Reshaping a minibinder against methylaspartate mutase

Target, methylaspartate mutase from Marinobacter (possibly one domain of it): MKKTCSKTVILGVAESDAHVVANKLIEARLEASGYEVVNLGACTPLSEFGQAYENHPESVAILIGTLNGHALQDLSDLLWMKQKFAVNCPVIVGGKLGLSPGKAQRVGQTLLNRGVDALINDIEDVLSYIQQGQYGLAKTG

Starting binder, 78 residues: NKKLSFEQVVAEMRDFLRQYKPTIRKLLEERSRDGVRYELFETIKNSMESRGYAQPFRYNYDKLKEAFAELFNEIMSQ

Predicted complex (target, then binder):
């Protein structure tokens, strides 16, 4: 039994961050849903996310985890990366953006201004987000 | 402004551990038990906070962390 189309998701943890537990949980959940996952692992610079997209232009999402509080630094060049590698899929960021709700909100807004398409910390919400994007593309085809 | 009781948060943590037990077991083959437990607790906390349930963790962090450690030991020993 073969699917005619396998959906690819690029997944990794931001450049300064070695935290991989959420990364592996998300990978397992995506695979269970039938996605092919290109998992770049921990400590992944934006150029590697861009290169992975260039190698997998069919990718339906790029998922970047960040837990160590350095998201602004690690993701500072995101808009440039998206332009350089012609990224056309959503970039989704999850994790810990600040020690307080106010700080997390301000960091989150800055990230959205830099080209993050969604801030999602719940694995099931990530799947729903990706599926909603695909629904619009698949409905007429 | 959503609220969950302490017991409802514990139930969510239990369900999460059961759902991801095989993946957690593989992580434990390569990484320290304390490190995996800490990151997993923070992952669950971040998930629940994003769904609007920040207050239980804000006011009961230490109690929830202790309850999670007991659940983690119980479920991963099976």
């Amino acid at each position: 039994m073969k699917k005619t189309c396998s959906k690819t998701v690029i997944l990794g943890v931001a450049e300064s961050d070695a935290h991989v537990v959420a990364n592996k949980l998300i990978e397992a959940r995506l695979e269970a849903s039938g996605y092919e996952v290109v998992n770049l692992g921990a400590c992944t610079p934006l150029s590697e996310f861009g290169q992975a997209y260039e190698n997998h232009p069919e990718s339906v999402a790029i998922l970047i985890g960040t837990l160590n509080g350095h998201a602004l630094q690690d993701l500072s060049d995101l808009l440039w990366m998206k332009q350089k590698f012609a990224v056309n899929c959503p970039v989704i960021v999850g994790g810990k953006l600040g020690l307080s709700p106010g700080k997390a909100q301000r960091v989150g807004q800055t990230l959205l201004n830099r080209g993050v398409d969604a801030l999602i910390n719940d694995i099931e919400d990530v799947l729903s987000y990706i599926q909603q994007g695909q629904y619009g593309l698949a409905k007429t085809g | 402004n959503k609220k969950l009781s302490f017991e409802q948060v514990v139930a969510e943590m239990r369900d999460f551990l059961r759902q991801y037990k095989p993946t957690i077991r593989k992580l434990l083959e390569e990484r320290s038990r304390d490190g995996v437990r800490y990151e997993l607790f923070e992952t669950i906390k971040n998930s629940m906070e994003s769904r609007g349930y920040a207050q239980p963790f804000r006011y009961n962090y230490d109690k929830l962390k202790e309850a999670f450690a007991e659940l983690f030991n119980e479920i991963m020993s099976q």

The binder lays two helices against a helical stretch of the target running from Val21 to Arg29, and also touches the target's loop residues His19, Val20 and Asp122. All structures and binding effects here are model predictions, so experiments might tell a different story. Each mutant is compared with the reference, the best design so far, and its swap is kept only if it improves on that.

1. Problem: Tyr20, in the binder's first helix, rests against target Leu25 and Arg29. What does p.Tyr20Gln do? Solution: The predicted effect is strongly negative, and the mutant has no reliable placement on the target. Glutamine is polar and flexible, probably a poor substitute for a broad ring covering a leucine.

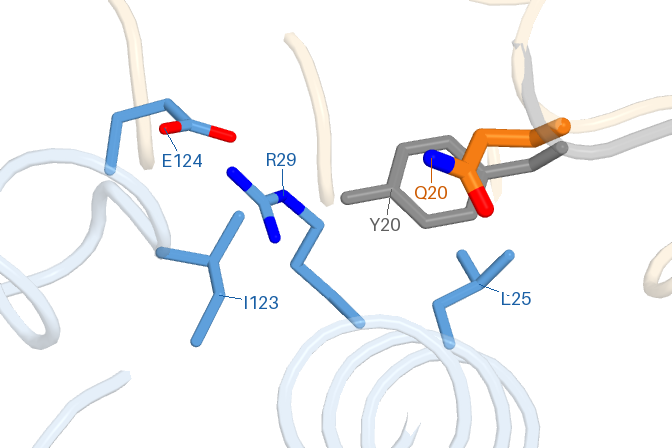
p.Tyr20Gln near target Leu25, Arg29, Ile123 and Glu124, with the old side chain gray, the new one orange and target residues blue. In every panel, a dashed line is a polar contact in that particular model; the discussion ignores those that don't recur across predictions.

2. Problem: A turn along, binder Thr23 nestles against target Lys24, Leu25 and Ala28. How does p.Thr23Trp fare? Solution: Here the predicted effect is negative. Tryptophan touches target Ala28, Arg29 and Ala32, apparently too bulky for threonine's niche. Binder Tyr20 gains target Ile123, but binder Arg51 loses target Asp122.

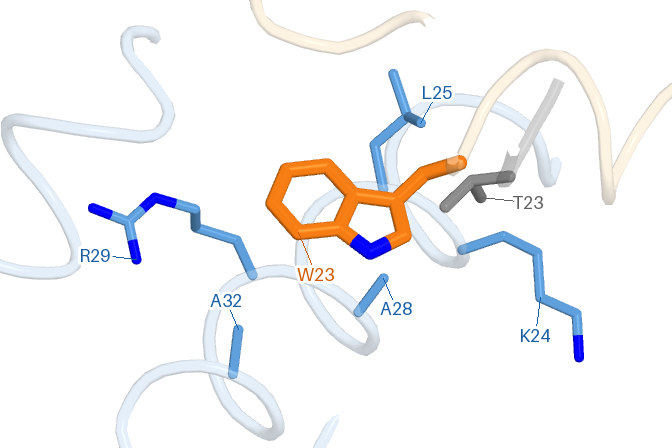
p.Thr23Trp with target Lys24, Leu25, Ala28, Arg29 and Ala32.

3. Problem: What about p.Thr23Tyr, at the same spot beside target Lys24, Leu25 and Ala28? Solution: This swap has a large negative predicted effect. Tyrosine retains only Ala28. Both rings give up Lys24 and Leu25, suggesting that a compact side chain fits best.

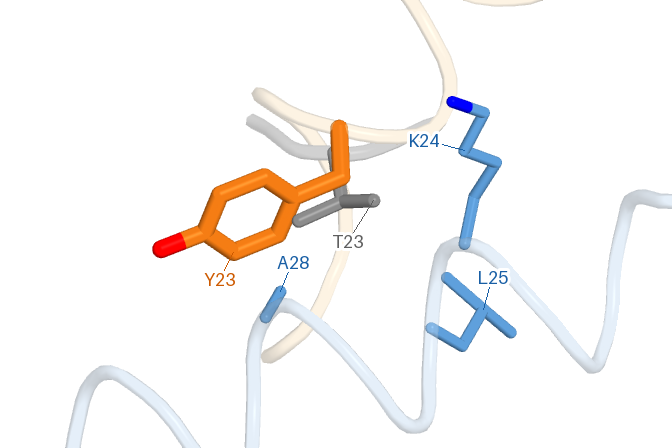
p.Thr23Tyr with target Lys24, Leu25 and Ala28.

4. Problem: Ile24, in the binder's first helix, only grazes target Leu25. What follows from p.Ile24Thr? Solution: The predicted effect is sharply negative, leaving no trustworthy binding arrangement. So faint a contact hardly explains this; isoleucine may help support the binder's own fold.

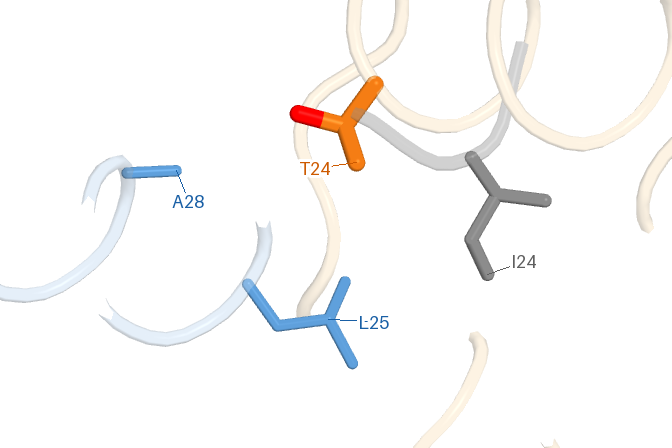
p.Ile24Thr overlaid on the reference pose, with target Leu25 and Ala28.

5. Problem: Phe16, earlier in that binder helix, leans on target Leu25. What happens when p.Phe16Tyr adds a hydroxyl? Solution: The predicted effect is strongly negative. Tyrosine makes no lasting contact with the target, perhaps because its polar tip is unwelcome in greasy surroundings.

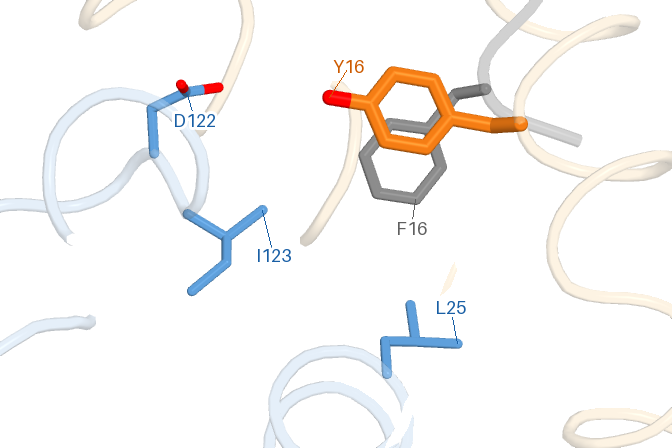
p.Phe16Tyr with target Leu25, Asp122 and Ile123.

6. Problem: Ser50, in the binder's second helix, just brushes target Asn121 and Asp122. What does p.Ser50Gln change? Solution: The predicted effect is positive, and this mutant becomes the reference. Glutamine hydrogen-bonds to the backbone of target Leu119 and Asn121 and lies against Ile120 and Asn121. Its extra length likely brings an amide within reach of backbone that serine cannot engage. Binder Tyr20 also picks up target Ile123, and binder Asn46 forms a backbone hydrogen bond with target Asn121.

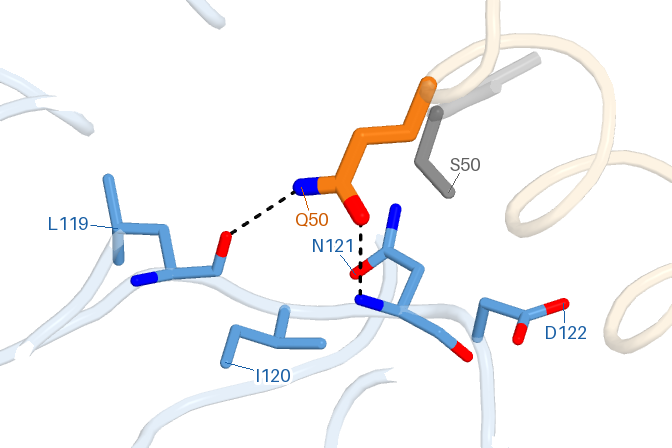
p.Ser50Gln with target Leu119, Ile120, Asn121 and Asp122.

7. Problem: Binder Asn46, in the second helix, now touches target Asn121 and shares that backbone bond with it. How does p.Asn46Thr fare? Solution: A large negative effect is predicted, with no dependable pose. Threonine branches close to the backbone, which may both limit its reach and strain the helix.

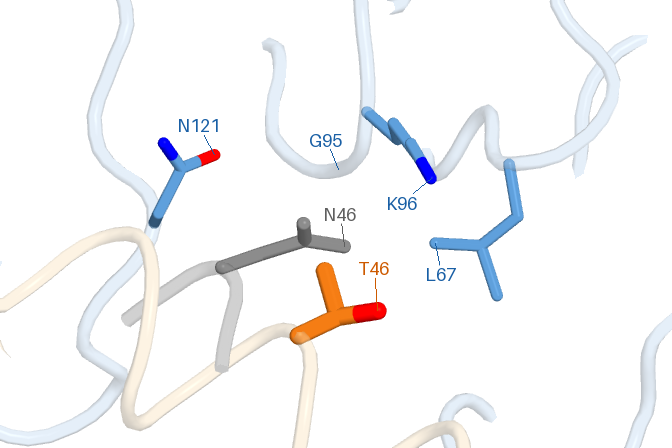
p.Asn46Thr with target Leu67, Gly95, Lys96 and Asn121.

8. Problem: Leu27, in the binder's first helix, sits against target Val21 and Lys24. What comes of p.Leu27Arg? Solution: The predicted effect is strongly negative, and the binder's placement becomes uncertain. A long, positively charged side chain plausibly suits neither the nonpolar valine nor the like-charged lysine.

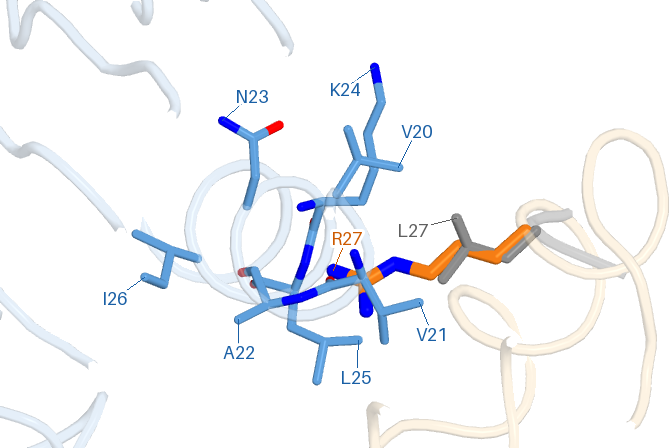
p.Leu27Arg overlaid on the reference pose, with target residues Val20 through Ile26.

9. Problem: Binder Phe16 still contacts target Leu25. How does p.Phe16Tyr behave now that the reference carries Gln50? Solution: The predicted effect is negative, though less severe than before. Tyrosine keeps Leu25 this time, and binder Thr43 gains target Ala22, while binder Asn46 stops packing against target Asn121. In both backgrounds the hydroxyl seems to be a liability.

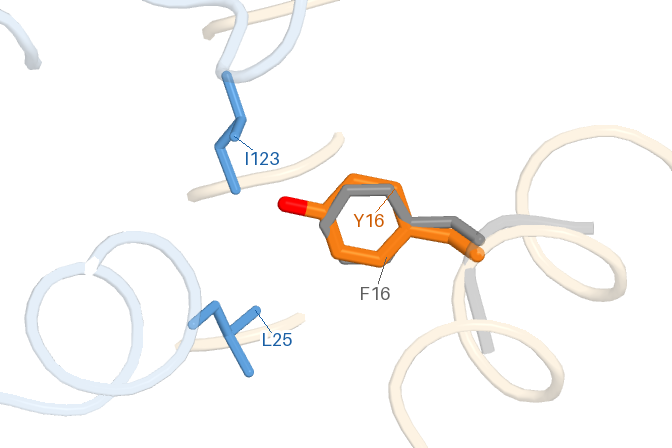
p.Phe16Tyr with target Leu25 and Ile123.

10. Problem: Gln19, in the binder's first helix, hydrogen-bonds to target Glu124. What does p.Gln19Asn do? Solution: Its predicted effect is negative. Asparagine has no persistent target contact: it offers the same amide, but being a carbon shorter, it probably cannot span the gap.

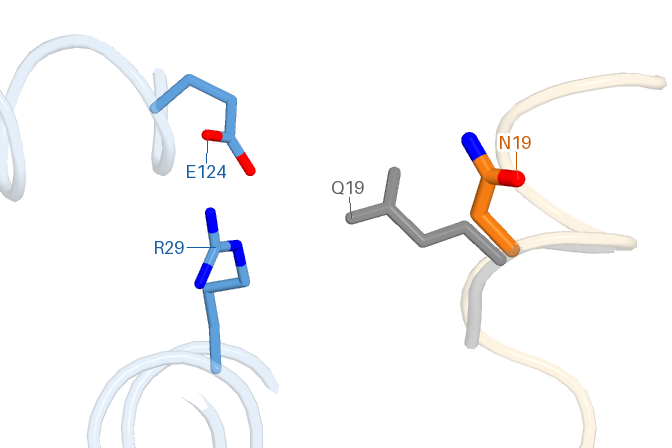
p.Gln19Asn with target Arg29 and Glu124.

11. Problem: Glu39, in the binder's second helix, touches target His19 and Val21 and hydrogen-bonds to the backbone of Val20 and Val21. What is the result of p.Glu39Asp? Solution: The predicted effect comes out negative. Aspartate only touches Val21, without the hydrogen bonds, and binder Val36 loses its own contact with that valine. The charge is unchanged, so reach appears to matter.

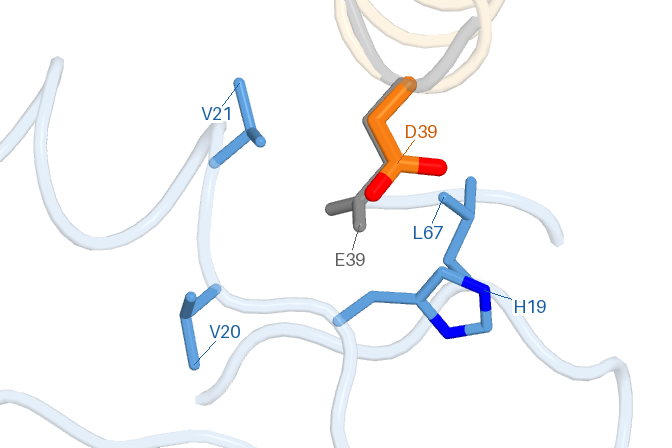
p.Glu39Asp with target His19, Val20, Val21 and Leu67.

12. Problem: Back at binder Leu27, beside target Val21 and Lys24, how does p.Leu27Trp fare? Solution: The predicted effect is heavily negative, and no convincing complex emerges. Taken with arginine, this suggests a space sized for leucine that resists larger side chains, charged or not.

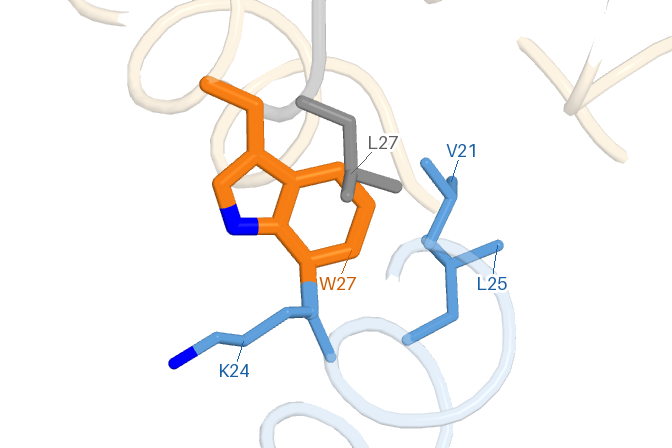
p.Leu27Trp with target Val21, Lys24 and Leu25.

13. Problem: Arg51, in the binder's second helix, lies against target Asp122 and forms a salt bridge with it in the current reference. What follows from p.Arg51Tyr? Solution: The predicted effect is strongly negative, with the pose left in doubt. Tyrosine has no positive charge, which this acidic part of the target probably prefers.

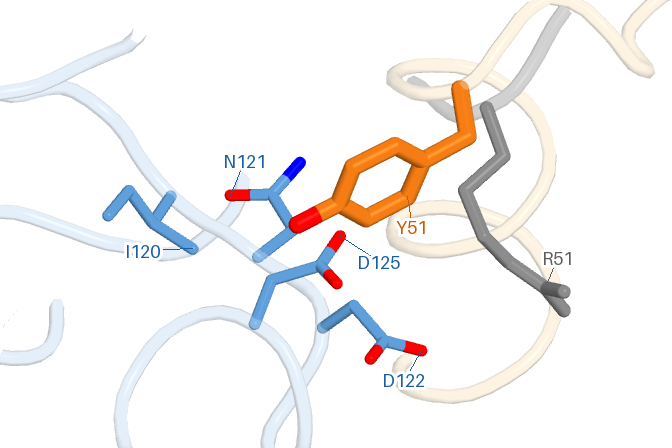
p.Arg51Tyr overlaid on the reference pose, with target Ile120, Asn121, Asp122 and Asp125.

14. Problem: Arg31, in a binder loop, touches target Val20. What does reversing its charge with p.Arg31Glu do? Solution: The predicted effect is neutral, so the reference stands. Glutamate also touches Val20, suggesting that this contact depends little on charge.

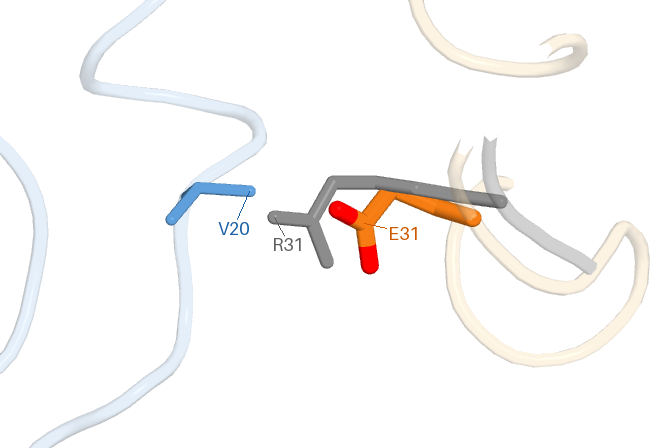
p.Arg31Glu with target Val20.

15. Problem: Leu40, in the binder's second helix, meets target Val21 and Leu25. What happens with p.Leu40Tyr? Solution: A large negative effect is predicted, and the mutant finds no credible position. A rigid ring with a polar tip likely crowds this nonpolar junction.

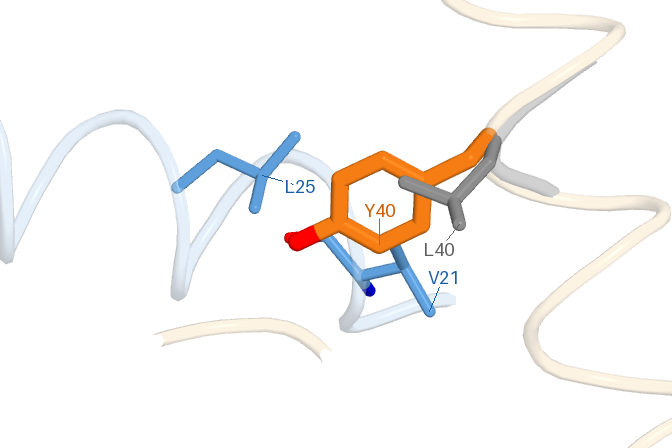
p.Leu40Tyr overlaid on the reference pose, with target Val21 and Leu25.

16. Problem: Binder Asn46 still has its packing and backbone bond with target Asn121. How does p.Asn46Leu fare? Solution: The predicted effect is positive, making this the new reference, with Gln50 retained. Leucine touches target Gly95, Lys96 and Asn121, though the hydrogen bond is no longer seen. Unlike threonine, it favors helices and branches farther out, which may let it cover this surface.

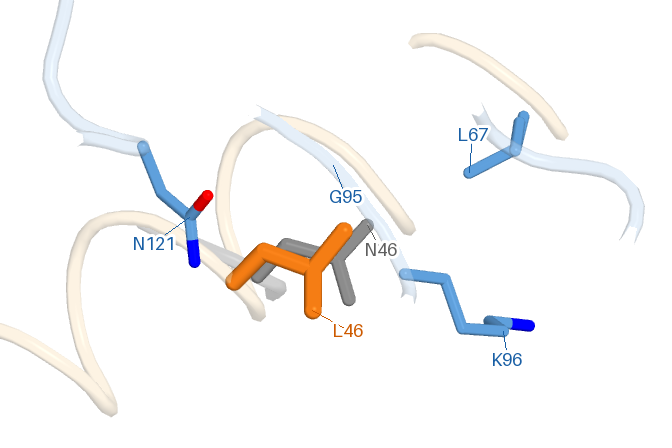
p.Asn46Leu with target Leu67, Gly95, Lys96 and Asn121.

17. Problem: Binder Glu39 now touches target Leu67 as well as His19 and Val21, and keeps its bonds to the Val20 and Val21 backbone. What does p.Glu39Leu do? Solution: The predicted effect is strongly negative. Leucine retains only Val21, and the binder shifts. Binder Tyr20 loses target Ile123, binder Val36 loses target Val21, and binder Glu42 loses a salt bridge to target Lys96. Leucine's side chain cannot hydrogen-bond, so an anchor has probably gone.

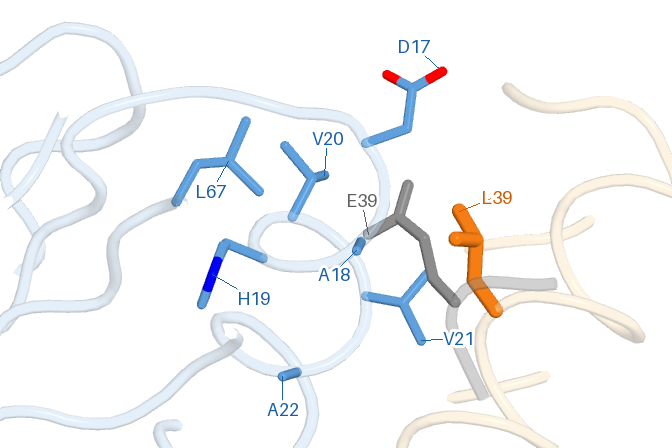
p.Glu39Leu with target Asp17 through Ala22 and Leu67.

18. Problem: How does p.Glu39Ser compare with glutamate's hold on target His19, Val20, Val21 and Leu67? Solution: For serine, the predicted effect is negative. It touches only Val21. Although polar, it seems too short to bond with the target's backbone, much like aspartate.

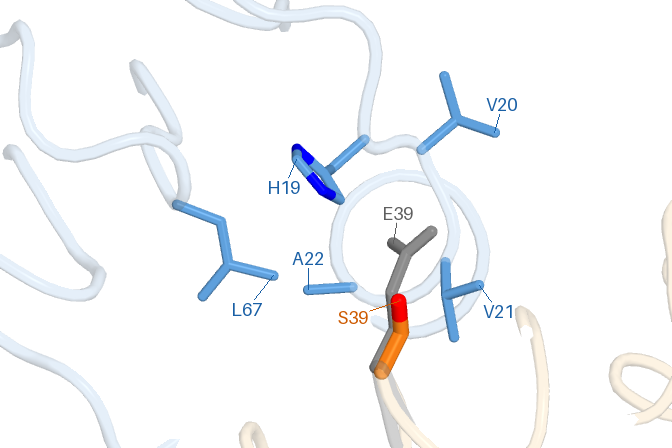
p.Glu39Ser with target His19 through Ala22 and Leu67.

19. Problem: What does p.Glu39Tyr bring where glutamate meets target His19, Val20, Val21 and Leu67? Solution: The predicted effect is large and negative. Tyrosine contacts target Ala18, Val21 and Leu67 but makes no backbone bonds. Binder Val36 again loses target Val21, and binder Glu42 its bridge to target Lys96. Extra packing apparently cannot replace a well-placed carboxylate.

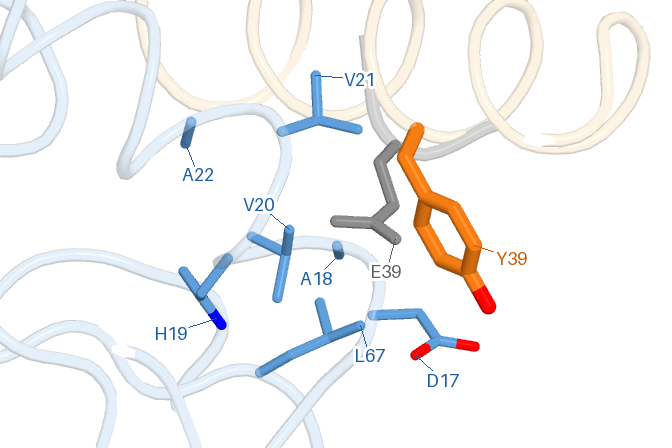
p.Glu39Tyr with target Asp17 through Ala22 and Leu67.

The best design overall is p.Ser50Gln/p.Asn46Leu, which is predicted to improve on the starting binder and has a confidently modelled interface.

Final binder: NKKLSFEQVVAEMRDFLRQYKPTIRKLLEERSRDGVRYELFETIKLSMEQRGYAQPFRYNYDKLKEAFAELFNEIMSQ

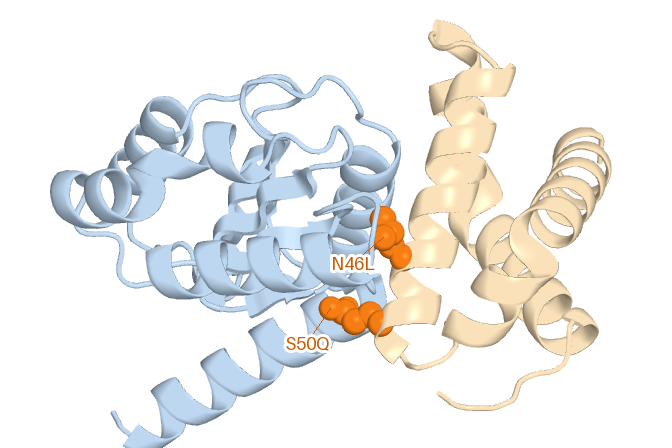
The final complex, with the target pale blue, the binder pale orange and the side chains that differ from the start as orange spheres.

So what does this target want? Around its Val21 and Leu25, the predictions favor closely fitted, largely nonpolar binder residues: Phe16, Tyr20, compact Thr23, Leu27 and Leu40. Binder Ile24 is worth keeping too, despite its marginal contact.

Around that patch, they favor polar side chains with enough reach. Binder Glu39 bonds to the backbone of target Val20 and Val21, and every replacement tried loses those bonds. Binder Gln50 engages the backbone of target Leu119 and Asn121, Gln19 reaches target Glu124, and Arg51 faces target Asp122. Leucine is the preferred residue at binder position 46, against target Gly95, Lys96 and Asn121, while binder Tyr38 and Glu42 add a hydrogen bond and a salt bridge to that lysine. Binder position 31 accepts either charge.

The predictions argue against enlarging binder positions 23, 27 or 40, adding a hydroxyl at 16, removing the ring at 20, shortening 19 or 39, putting threonine at 24 or 46, and trading the charge at 39 or 51 for nonpolar bulk.